# Mutating a nanobody against a Myxococcia DUF192 domain-containing protein

Target: MRWIVLAGSLVFASCRSSSAPVEPGAPARSVAPARVTPPARTGPSVRVLRQSGAPVDISVEVVREPRTRERGLMFRRDMDEDHGMIFVFPRPDHQVFWMHNTILPLDMIFIRADRTILGIVKNATPETDDPREVPGDSLYVLEVNGGFSDRHHLSAGDRVEFTDIPPASE

Starting nanobody: QVQLVESGGGLVQAGGSLRLSCAASGSIFSSLVMGWYRQAPGKQRDFLAVIKSDGSTNYADSVKGRFTISRDNAKNTAYLQMNSLKVEDTAVYYCAAWKPSRFAHPYWGQGTQVTVSS

The two are predicted to dock like this:
Amino acid sequence: MRWIVLAGSLVFASCRSSSAPVEPGAPARSVAPARVTPPARTGPSVRVLRQSGAPVDISVEVVREPRTRERGLMFRRDMDEDHGMIFVFPRPDHQVFWMHNTILPLDMIFIRADRTILGIVKNATPETDDPREVPGDSLYVLEVNGGFSDRHHLSAGDRVEFTDIPPASE
Amino acid sequence: QVQLVESGGGLVQAGGSLRLSCAASGSIFSSLVMGWYRQAPGKQRDFLAVIKSDGSTNYADSVKGRFTISRDNAKNTAYLQMNSLKVEDTAVYYCAAWKPSRFAHPYWGQGTQVTVSS
Repeated sequence: MRWIVLAGSLVFASCRSSSAPVEPGAPARSVAPARVTPPARTGPSVRVLRQSGAPVDISVEVVREPRTRERGLMFRRDMDEDHGMIFVFPRPDHQVFWMHNTILPLDMIFIRADRTILGIVKNATPETDDPREVPGDSLYVLEVNGGFSDRHHLSAGDRVEFTDIPPASE
Repeated sequence: QVQLVESGGGLVQAGGSLRLSCAASGSIFSSLVMGWYRQAPGKQRDFLAVIKSDGSTNYADSVKGRFTISRDNAKNTAYLQMNSLKVEDTAVYYCAAWKPSRFAHPYWGQGTQVTVSS
């Protein structure tokens, strides 16, 4: 499914297999191959430049079409801490969101066209029909797990950087 | 395209009651989520109540027990019954409608003024 994108799936680690296996029965040397980490992220991501502390990197699914924006994270049962969804709109506007059919608690991070955080709706309660909004216009909305913004000290005014996030199709 | 028209606003004494109506035209009313909001001068628009197509409702804490949202699908109309009104309830009241989704542009009415005098 399109929802099973794992961060860093490509492996480039230079393995130094410098020792040949010894004769049968001899204990293998403790030369461990280089620990293979998932490769650098090649998919869409958002980096938040915090007022203090290191930047925060978030892998994202990108929704840039009307049908996918309407669906959003509906029915999603879990989501990795460093994963989210970015909604991309064709023009800045006062965006309003709802937790319709949404089981995960979410933080909704509203982002201006100039790529600064306009405001954050924190810990939106699952399956509630309260409108979720902040004053002002946004071109993007980033959804992450509920409580993420507090755990990672994100705030209005923080800048964001996008990697591989195309503009809205419509 | 859905068009929404609010009516029933006006001047009312504190402790009184008022019933707002929101008539919808154009789209399939019975499939929409209907809501009521209000906005006082210089303040953000506040959510008040919502009623889904299956009749289930949700209310803001500030109005729970005093306000009742309802709908009549045969008349394409949503209602807000407001009881025990307070001066703090003075605002422009807006009807809203949307398809159930994570994001949709709501259709908004033009608003109706409610003024509660002491």

The site on the target includes a helical stretch (Arg69 to Arg71), strand residues Phe87, Phe89 and Glu143, and loops bearing Gly72 to Met74, Gln95 to Thr102 and Asp129 to Pro135. The nanobody's CDR2 and framework initially meet the last loop, while CDR3 covers the rest.

All structures and binding changes here are computed, not measured. Each variant is built on and compared with the template, the best design so far. Numbering is sequential along each chain, and residues belong to the nanobody unless marked as the target's.

## p.Arg102Pro

What does proline do at CDR3 position 102? It brings a large predicted loss. Arg102 forms a salt bridge with target Glu143 and backbone hydrogen bonds with target Glu70 and Trp98. The variant cannot be placed reliably, plausibly because proline lacks both a polar side chain and a backbone NH.

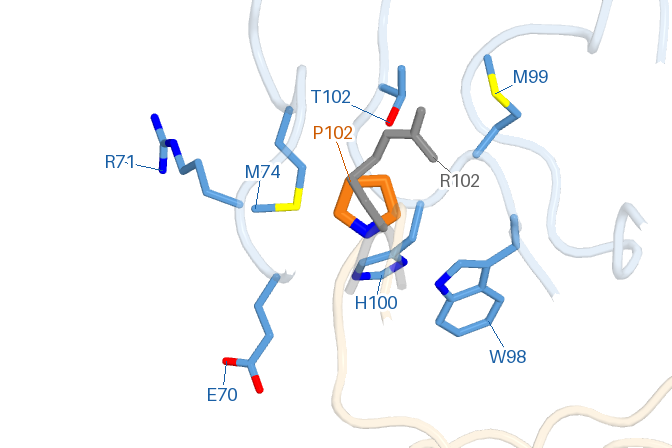
Position 102 in p.Arg102Pro, old side chain gray and new orange, with target residues including Glu70 and Trp98 in blue. The close-ups each come from a single predicted structure, whose polar contacts are dashed; the description keeps to bonds found in a majority of the models.

## p.Arg102Leu/p.Phe103Ile

How do two aliphatic residues fare in CDR3? They score far below the template, with no dependable pose. Leucine cannot reproduce arginine's polar bonds, and isoleucine removes the ring lying against target Phe89, Gln95 and Phe97. Either could be responsible.

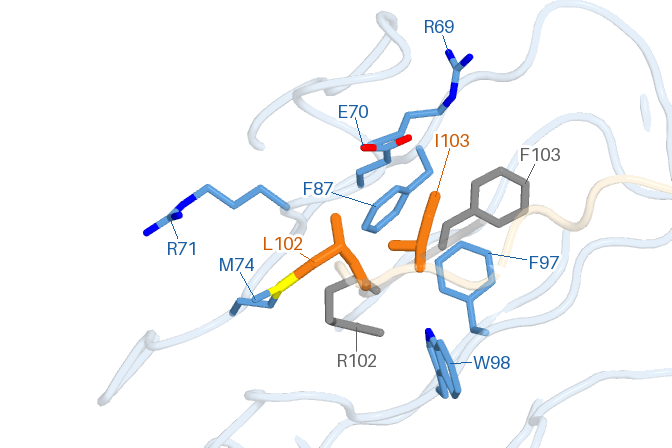
Mutations p.Arg102Leu/p.Phe103Ile with target Glu70, Phe87 and Phe97.

## p.Arg102His

What about histidine at 102? This is a predicted gain and becomes the template. Histidine keeps the backbone bonds and the hydrogen bond to target Thr102, trades the salt bridge for a hydrogen bond to target Glu143, and adds contact with target Phe87 and Phe97. A polar ring seems to suit this partly aromatic pocket.

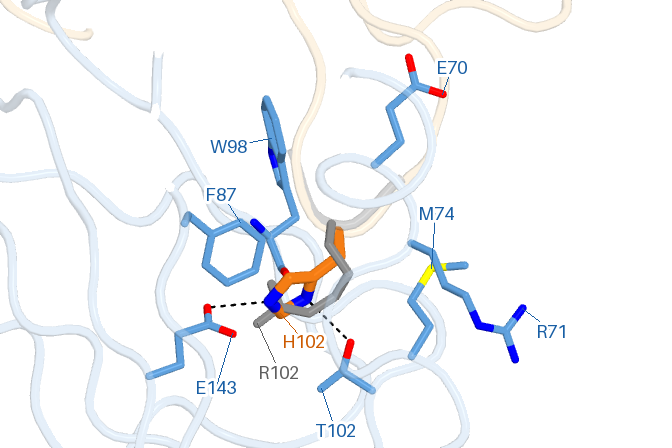
Mutation p.Arg102His with target Phe87, Thr102 and Glu143.

## p.Asn58Arg/p.Ser101Arg/p.Phe103Ile

What follows from arginines in CDR2 and CDR3, plus isoleucine at 103? The variant scores below the template. Asn58 had bonded to target Asp130, Ser101 touched target Glu70, and Phe103 met target Arg69, Phe89 and Phe97. Without a trustworthy new pose, the cause stays open.

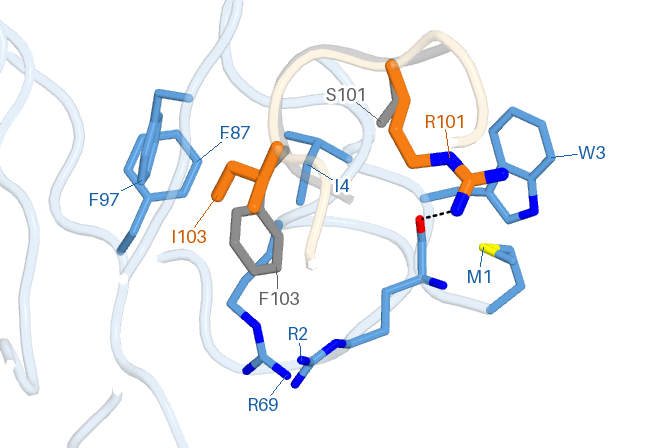
Mutations p.Ser101Arg/p.Phe103Ile with target Arg69, Phe87 and Phe97.

## p.Asn58Ser/p.Ala104Ile

Suppose CDR2 position 58 shrinks while CDR3 position 104 grows? The pair scores above the template and is kept. Ser58 gives up the hydrogen bond to target Asp130. Where alanine only grazed the surface, Ile104 rests against target Val96, Trp98 and Pro131 and pairs backbones with that valine. This hydrophobic fit may explain the result, though neither mutation is tested alone.

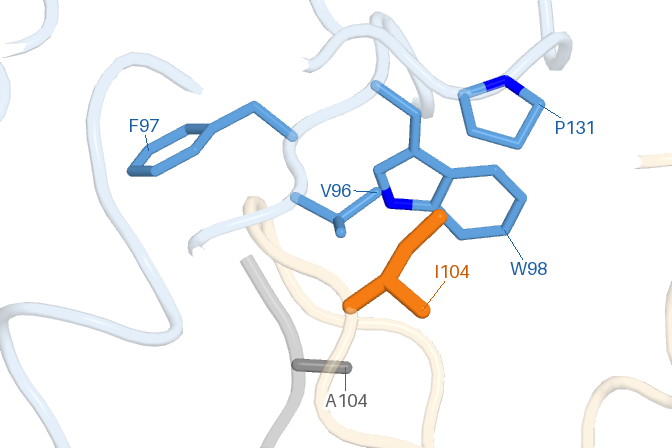
Mutation p.Ala104Ile with target Val96, Trp98 and Pro131.

## p.Ser101Pro/p.His102Thr

How does CDR3 take proline followed by threonine? The predicted loss is large, and no reliable pose emerges. Proline may disturb the backbone bond from 101 to target Trp98, and threonine is probably too short for histidine's bonds to target Thr102 and Glu143.

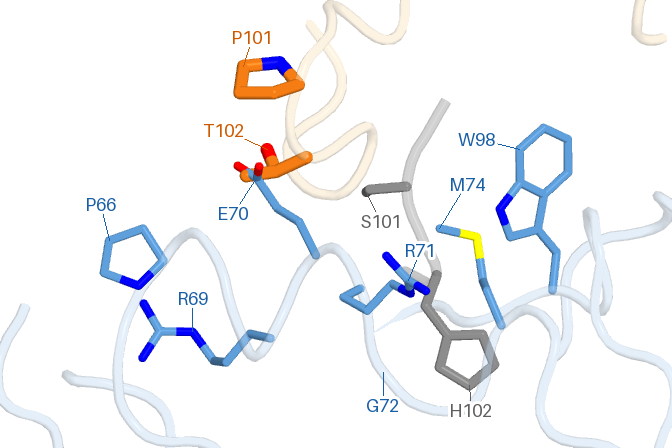
Variant p.Ser101Pro/p.His102Thr laid onto the template's pose, with target Glu70, Met74 and Trp98.

## p.Trp98Phe

Does ring size matter at CDR3 position 98? Phenylalanine scores below the template. It still touches the target's own Trp98, but Lys52 loses target His100 and Phe47 loses target Asp130, suggesting that the larger ring supports contacts elsewhere.

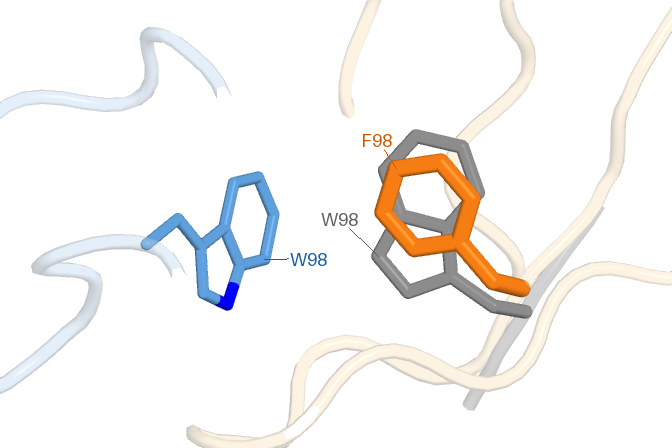
Mutation p.Trp98Phe with target Trp98.

## p.Phe103Gly

What if position 103 has no side chain? A large predicted loss follows. Phenylalanine lay against target Arg69, Glu70, Phe89 and Phe97, whereas glycine only skims this area. It probably leaves the aromatic patch uncovered and loosens the loop.

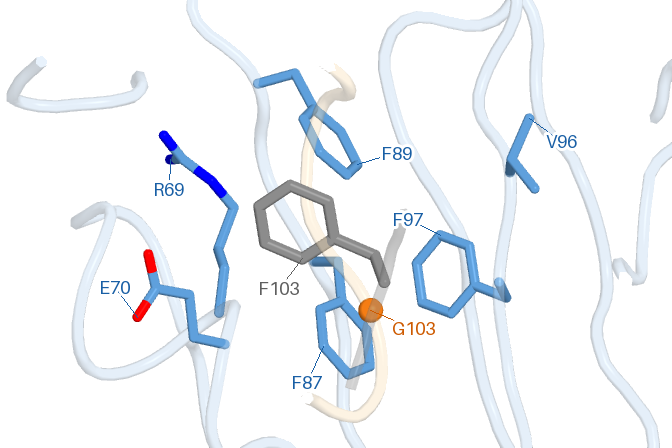
Mutation p.Phe103Gly with target Arg69, Phe89 and Phe97.

## p.Ser101Thr

What does an extra methyl group do at 101? It yields a predicted gain and is carried forward. Threonine retains serine's contact with target Glu70 and backbone bond to target Trp98. Elsewhere, Ser58 bonds to target Asp129 and Trp98 reaches target Pro131, while contacts with target His100 disappear. Branching may subtly reposition the loop.

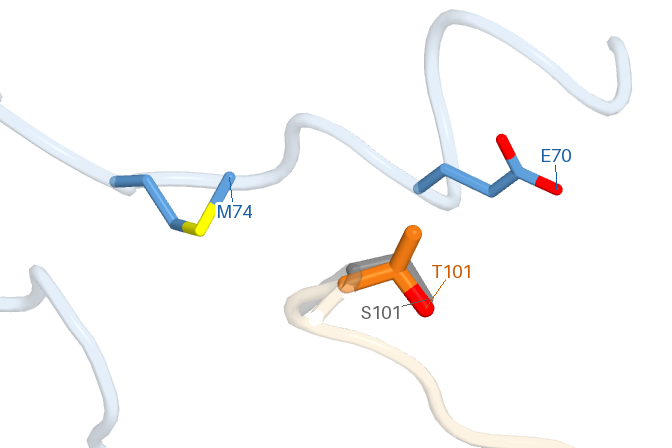
Mutation p.Ser101Thr with target Glu70 and Met74.

## p.Pro100Met/p.Phe103Tyr

How do two larger CDR3 residues compare? They score below the template. Methionine adds contact with target His100 and tyrosine a hydrogen bond to target Gln95, while Ser58 loses its bond to target Asp129. Losing proline's rigidity might outweigh the additions, but the contacts do not settle this.

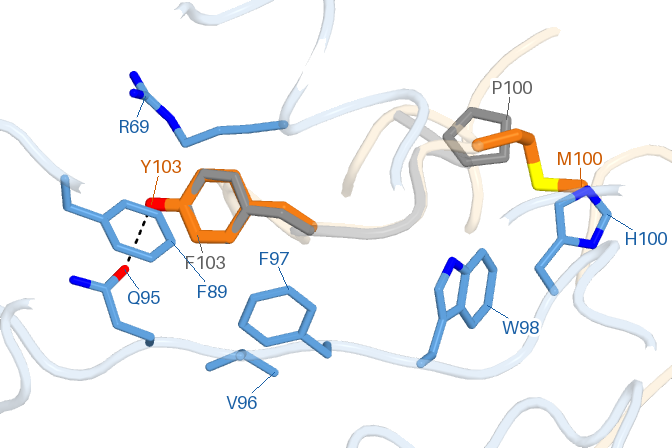
Mutations p.Pro100Met/p.Phe103Tyr with target Gln95, Trp98 and His100.

## p.Ser58Lys

What does a positive charge bring at CDR2 position 58? The result is a predicted loss. Lysine lies against target Asp129 and Asp130 without forming a salt bridge, and serine's hydrogen bond is gone. Nearby opposite charge is apparently not enough.

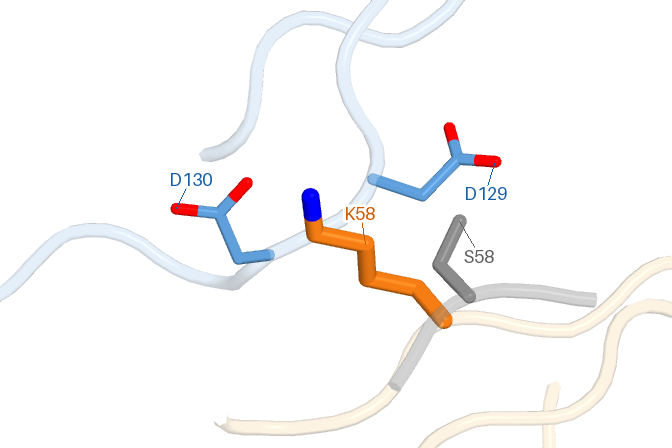
Mutation p.Ser58Lys with target Asp129 and Asp130.

## p.Pro100Val

How does valine serve at CDR3 position 100? It scores far below the template. Contact moves from target Trp98 to target His100, and the bond from Ser58 to target Asp129 again disappears. As with methionine, the loop may miss proline's constraint.

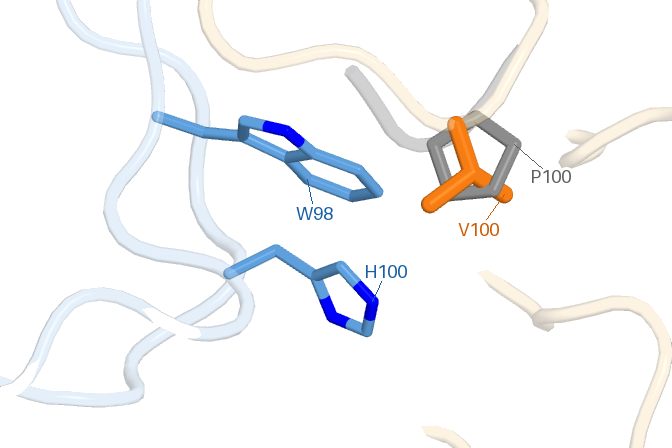
Mutation p.Pro100Val with target Trp98 and His100.

## p.Val33Ala/p.Phe103Glu/p.His105Lys

What comes of trimming CDR1 and adding two charges to CDR3? Together they give a predicted gain and form the new template. Ala33 still meets target Trp98, Glu103 still meets target Phe89 and Phe97, and Lys105 now brushes target Phe89 and Gln95. Lys52 and Pro100 regain target His100, which may help, but no single mutation can be credited.

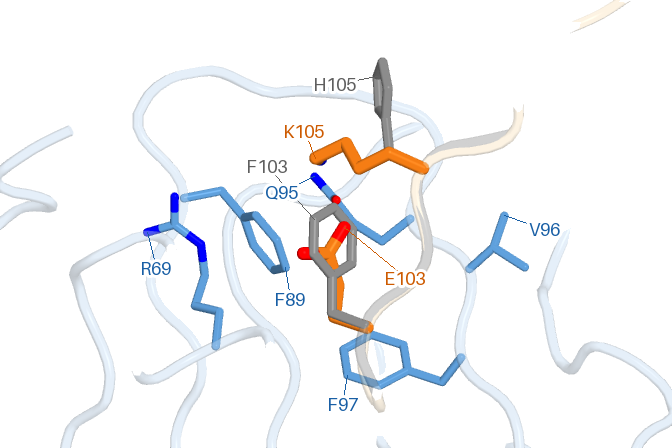
Mutations p.Phe103Glu/p.His105Lys with target Phe89, Gln95 and Phe97.

## p.Ile104Arg

What happens with arginine at 104? There is a large predicted loss, and the placement becomes uncertain. A long, charged side chain probably fits poorly where isoleucine nestles among target Val96, Trp98 and Pro131.

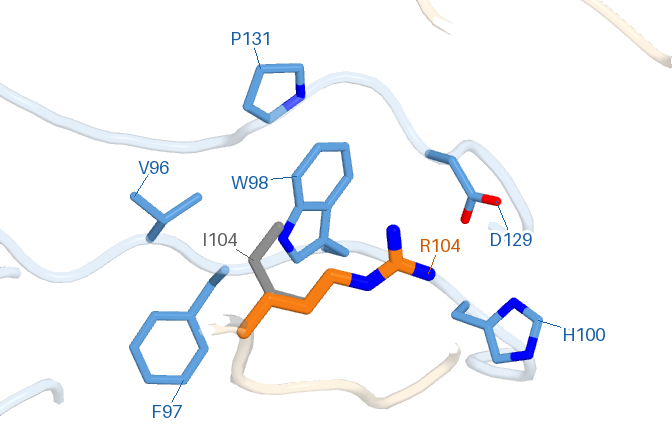
Mutation p.Ile104Arg with target Val96, Trp98 and Pro131.

## p.Val50His/p.His102Ser

And histidine in CDR2 with serine at 102? This variant scores far below the template. The pose shifts, and His50 adds a bond to the backbone of target Asp129. Ser102, however, loses histidine's contacts with target Met74, Phe87, Phe97, Thr102 and Glu143. The emptied pocket is a likely cause, though not an isolated one.

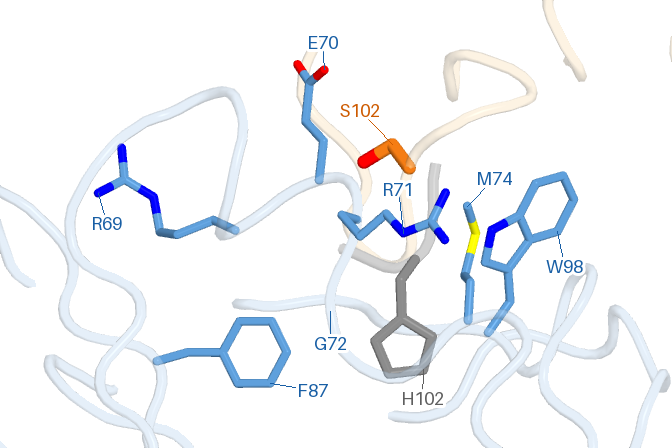
Mutation p.His102Ser with target Glu70, Met74 and Phe87.

## p.Thr101Val/p.Glu103Gly

Where do valine at 101 and glycine at 103 leave the design? Far below the template in score. Val101 loses the backbone bond to target Trp98. Gly103 gains backbone bonds to target Arg69 and Glu70 but leaves target Phe89 and Phe97, echoing the earlier glycine variant.

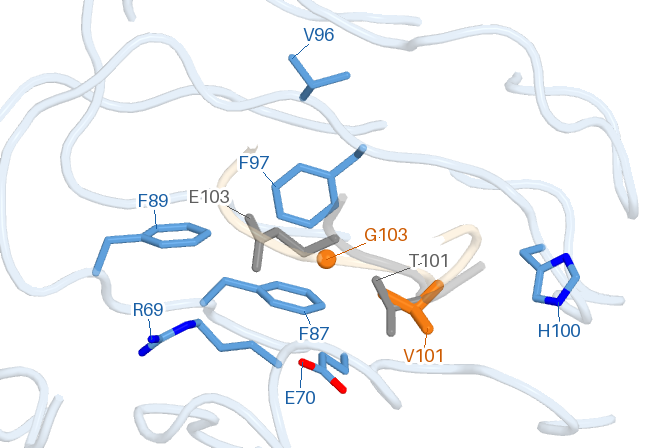
Mutations p.Thr101Val/p.Glu103Gly with target Arg69, Glu70, Phe89 and Phe97.

## p.Trp98Val

How does a small aliphatic residue do at 98? Valine produces a large predicted loss. It keeps contact with target Trp98 but not target Pro131, and Lys52, Pro100 and Ile104 also lose contacts on that patch. Tryptophan's bulk appears to hold this cluster together.

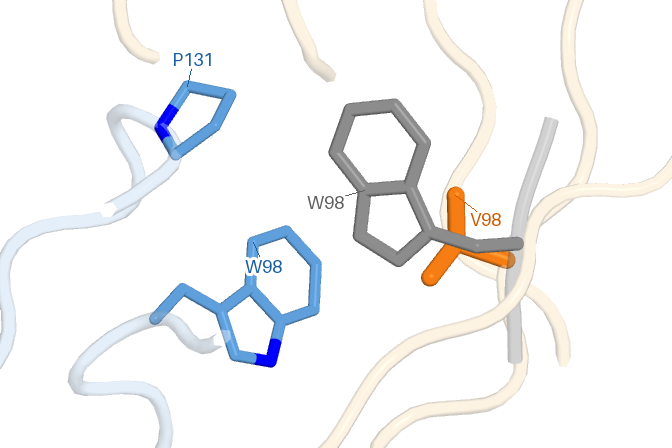
Mutation p.Trp98Val with target Trp98 and Pro131.

## p.Ser31Ile/p.Glu103Val

What do branched hydrophobic residues offer in CDR1 and at 103? The variant scores about level with the template, which is retained. Position 31 makes no lasting contact either way. Val103 keeps target Phe89 and Phe97 and adds target Arg69 and Phe87, suggesting that this position accepts varied chemistry.

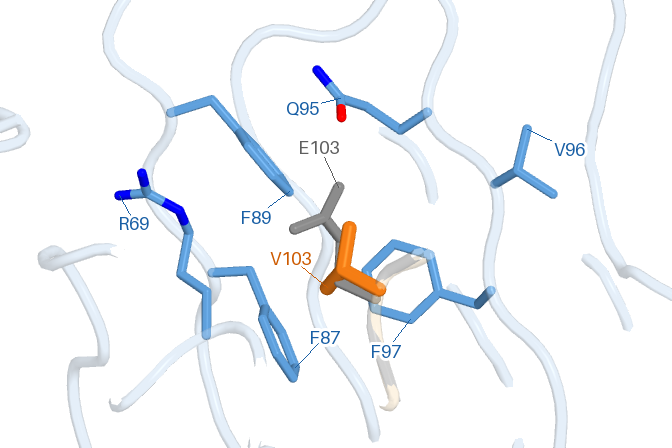
Mutation p.Glu103Val with target Arg69, Phe87, Phe89 and Phe97.

## The resulting design

The best design scores far above the start and carries p.Val33Ala/p.Asn58Ser/p.Ser101Thr/p.Arg102His/p.Phe103Glu/p.Ala104Ile/p.His105Lys. Its interface is confidently modelled.

Final nanobody: QVQLVESGGGLVQAGGSLRLSCAASGSIFSSLAMGWYRQAPGKQRDFLAVIKSDGSTSYADSVKGRFTISRDNAKNTAYLQMNSLKVEDTAVYYCAAWKPTHEIKPYWGQGTQVTVSS

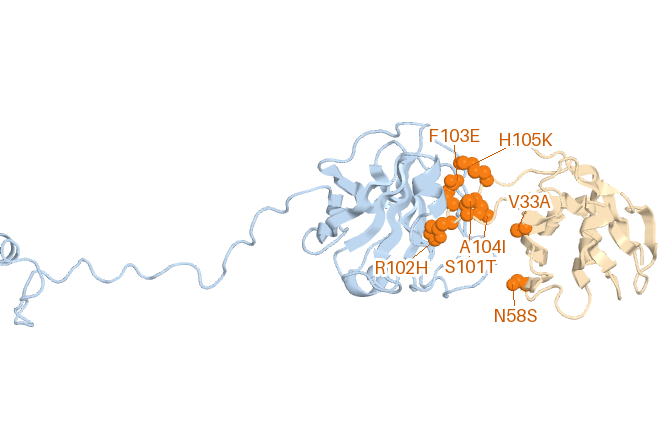
The final complex, target pale blue and nanobody pale orange, with mutated side chains as orange spheres.

## What this target wants

The predictions favor an interface carried by CDR3, its backbone bonded to target Glu70, Val96 and Trp98. Position 102 does best with histidine, which reaches target Thr102 and Glu143 while meeting the surrounding aromatic rings. Around it, the models prefer bulky Trp98, rigid Pro100, small branched Thr101 and hydrophobic Ile104. Position 103 needs a side chain covering target Phe89 and Phe97, though not necessarily an aromatic one. At the edges, Lys52 and Lys99 form modelled salt bridges with target Asp129 and Glu70, respectively.

The predictions disfavor proline at 102, glycine at 103, arginine at 104, lysine at 58, smaller residues at 98 and replacing Pro100. Short or nonpolar side chains at 102 also look risky, although leucine, threonine and serine appear there only alongside other mutations.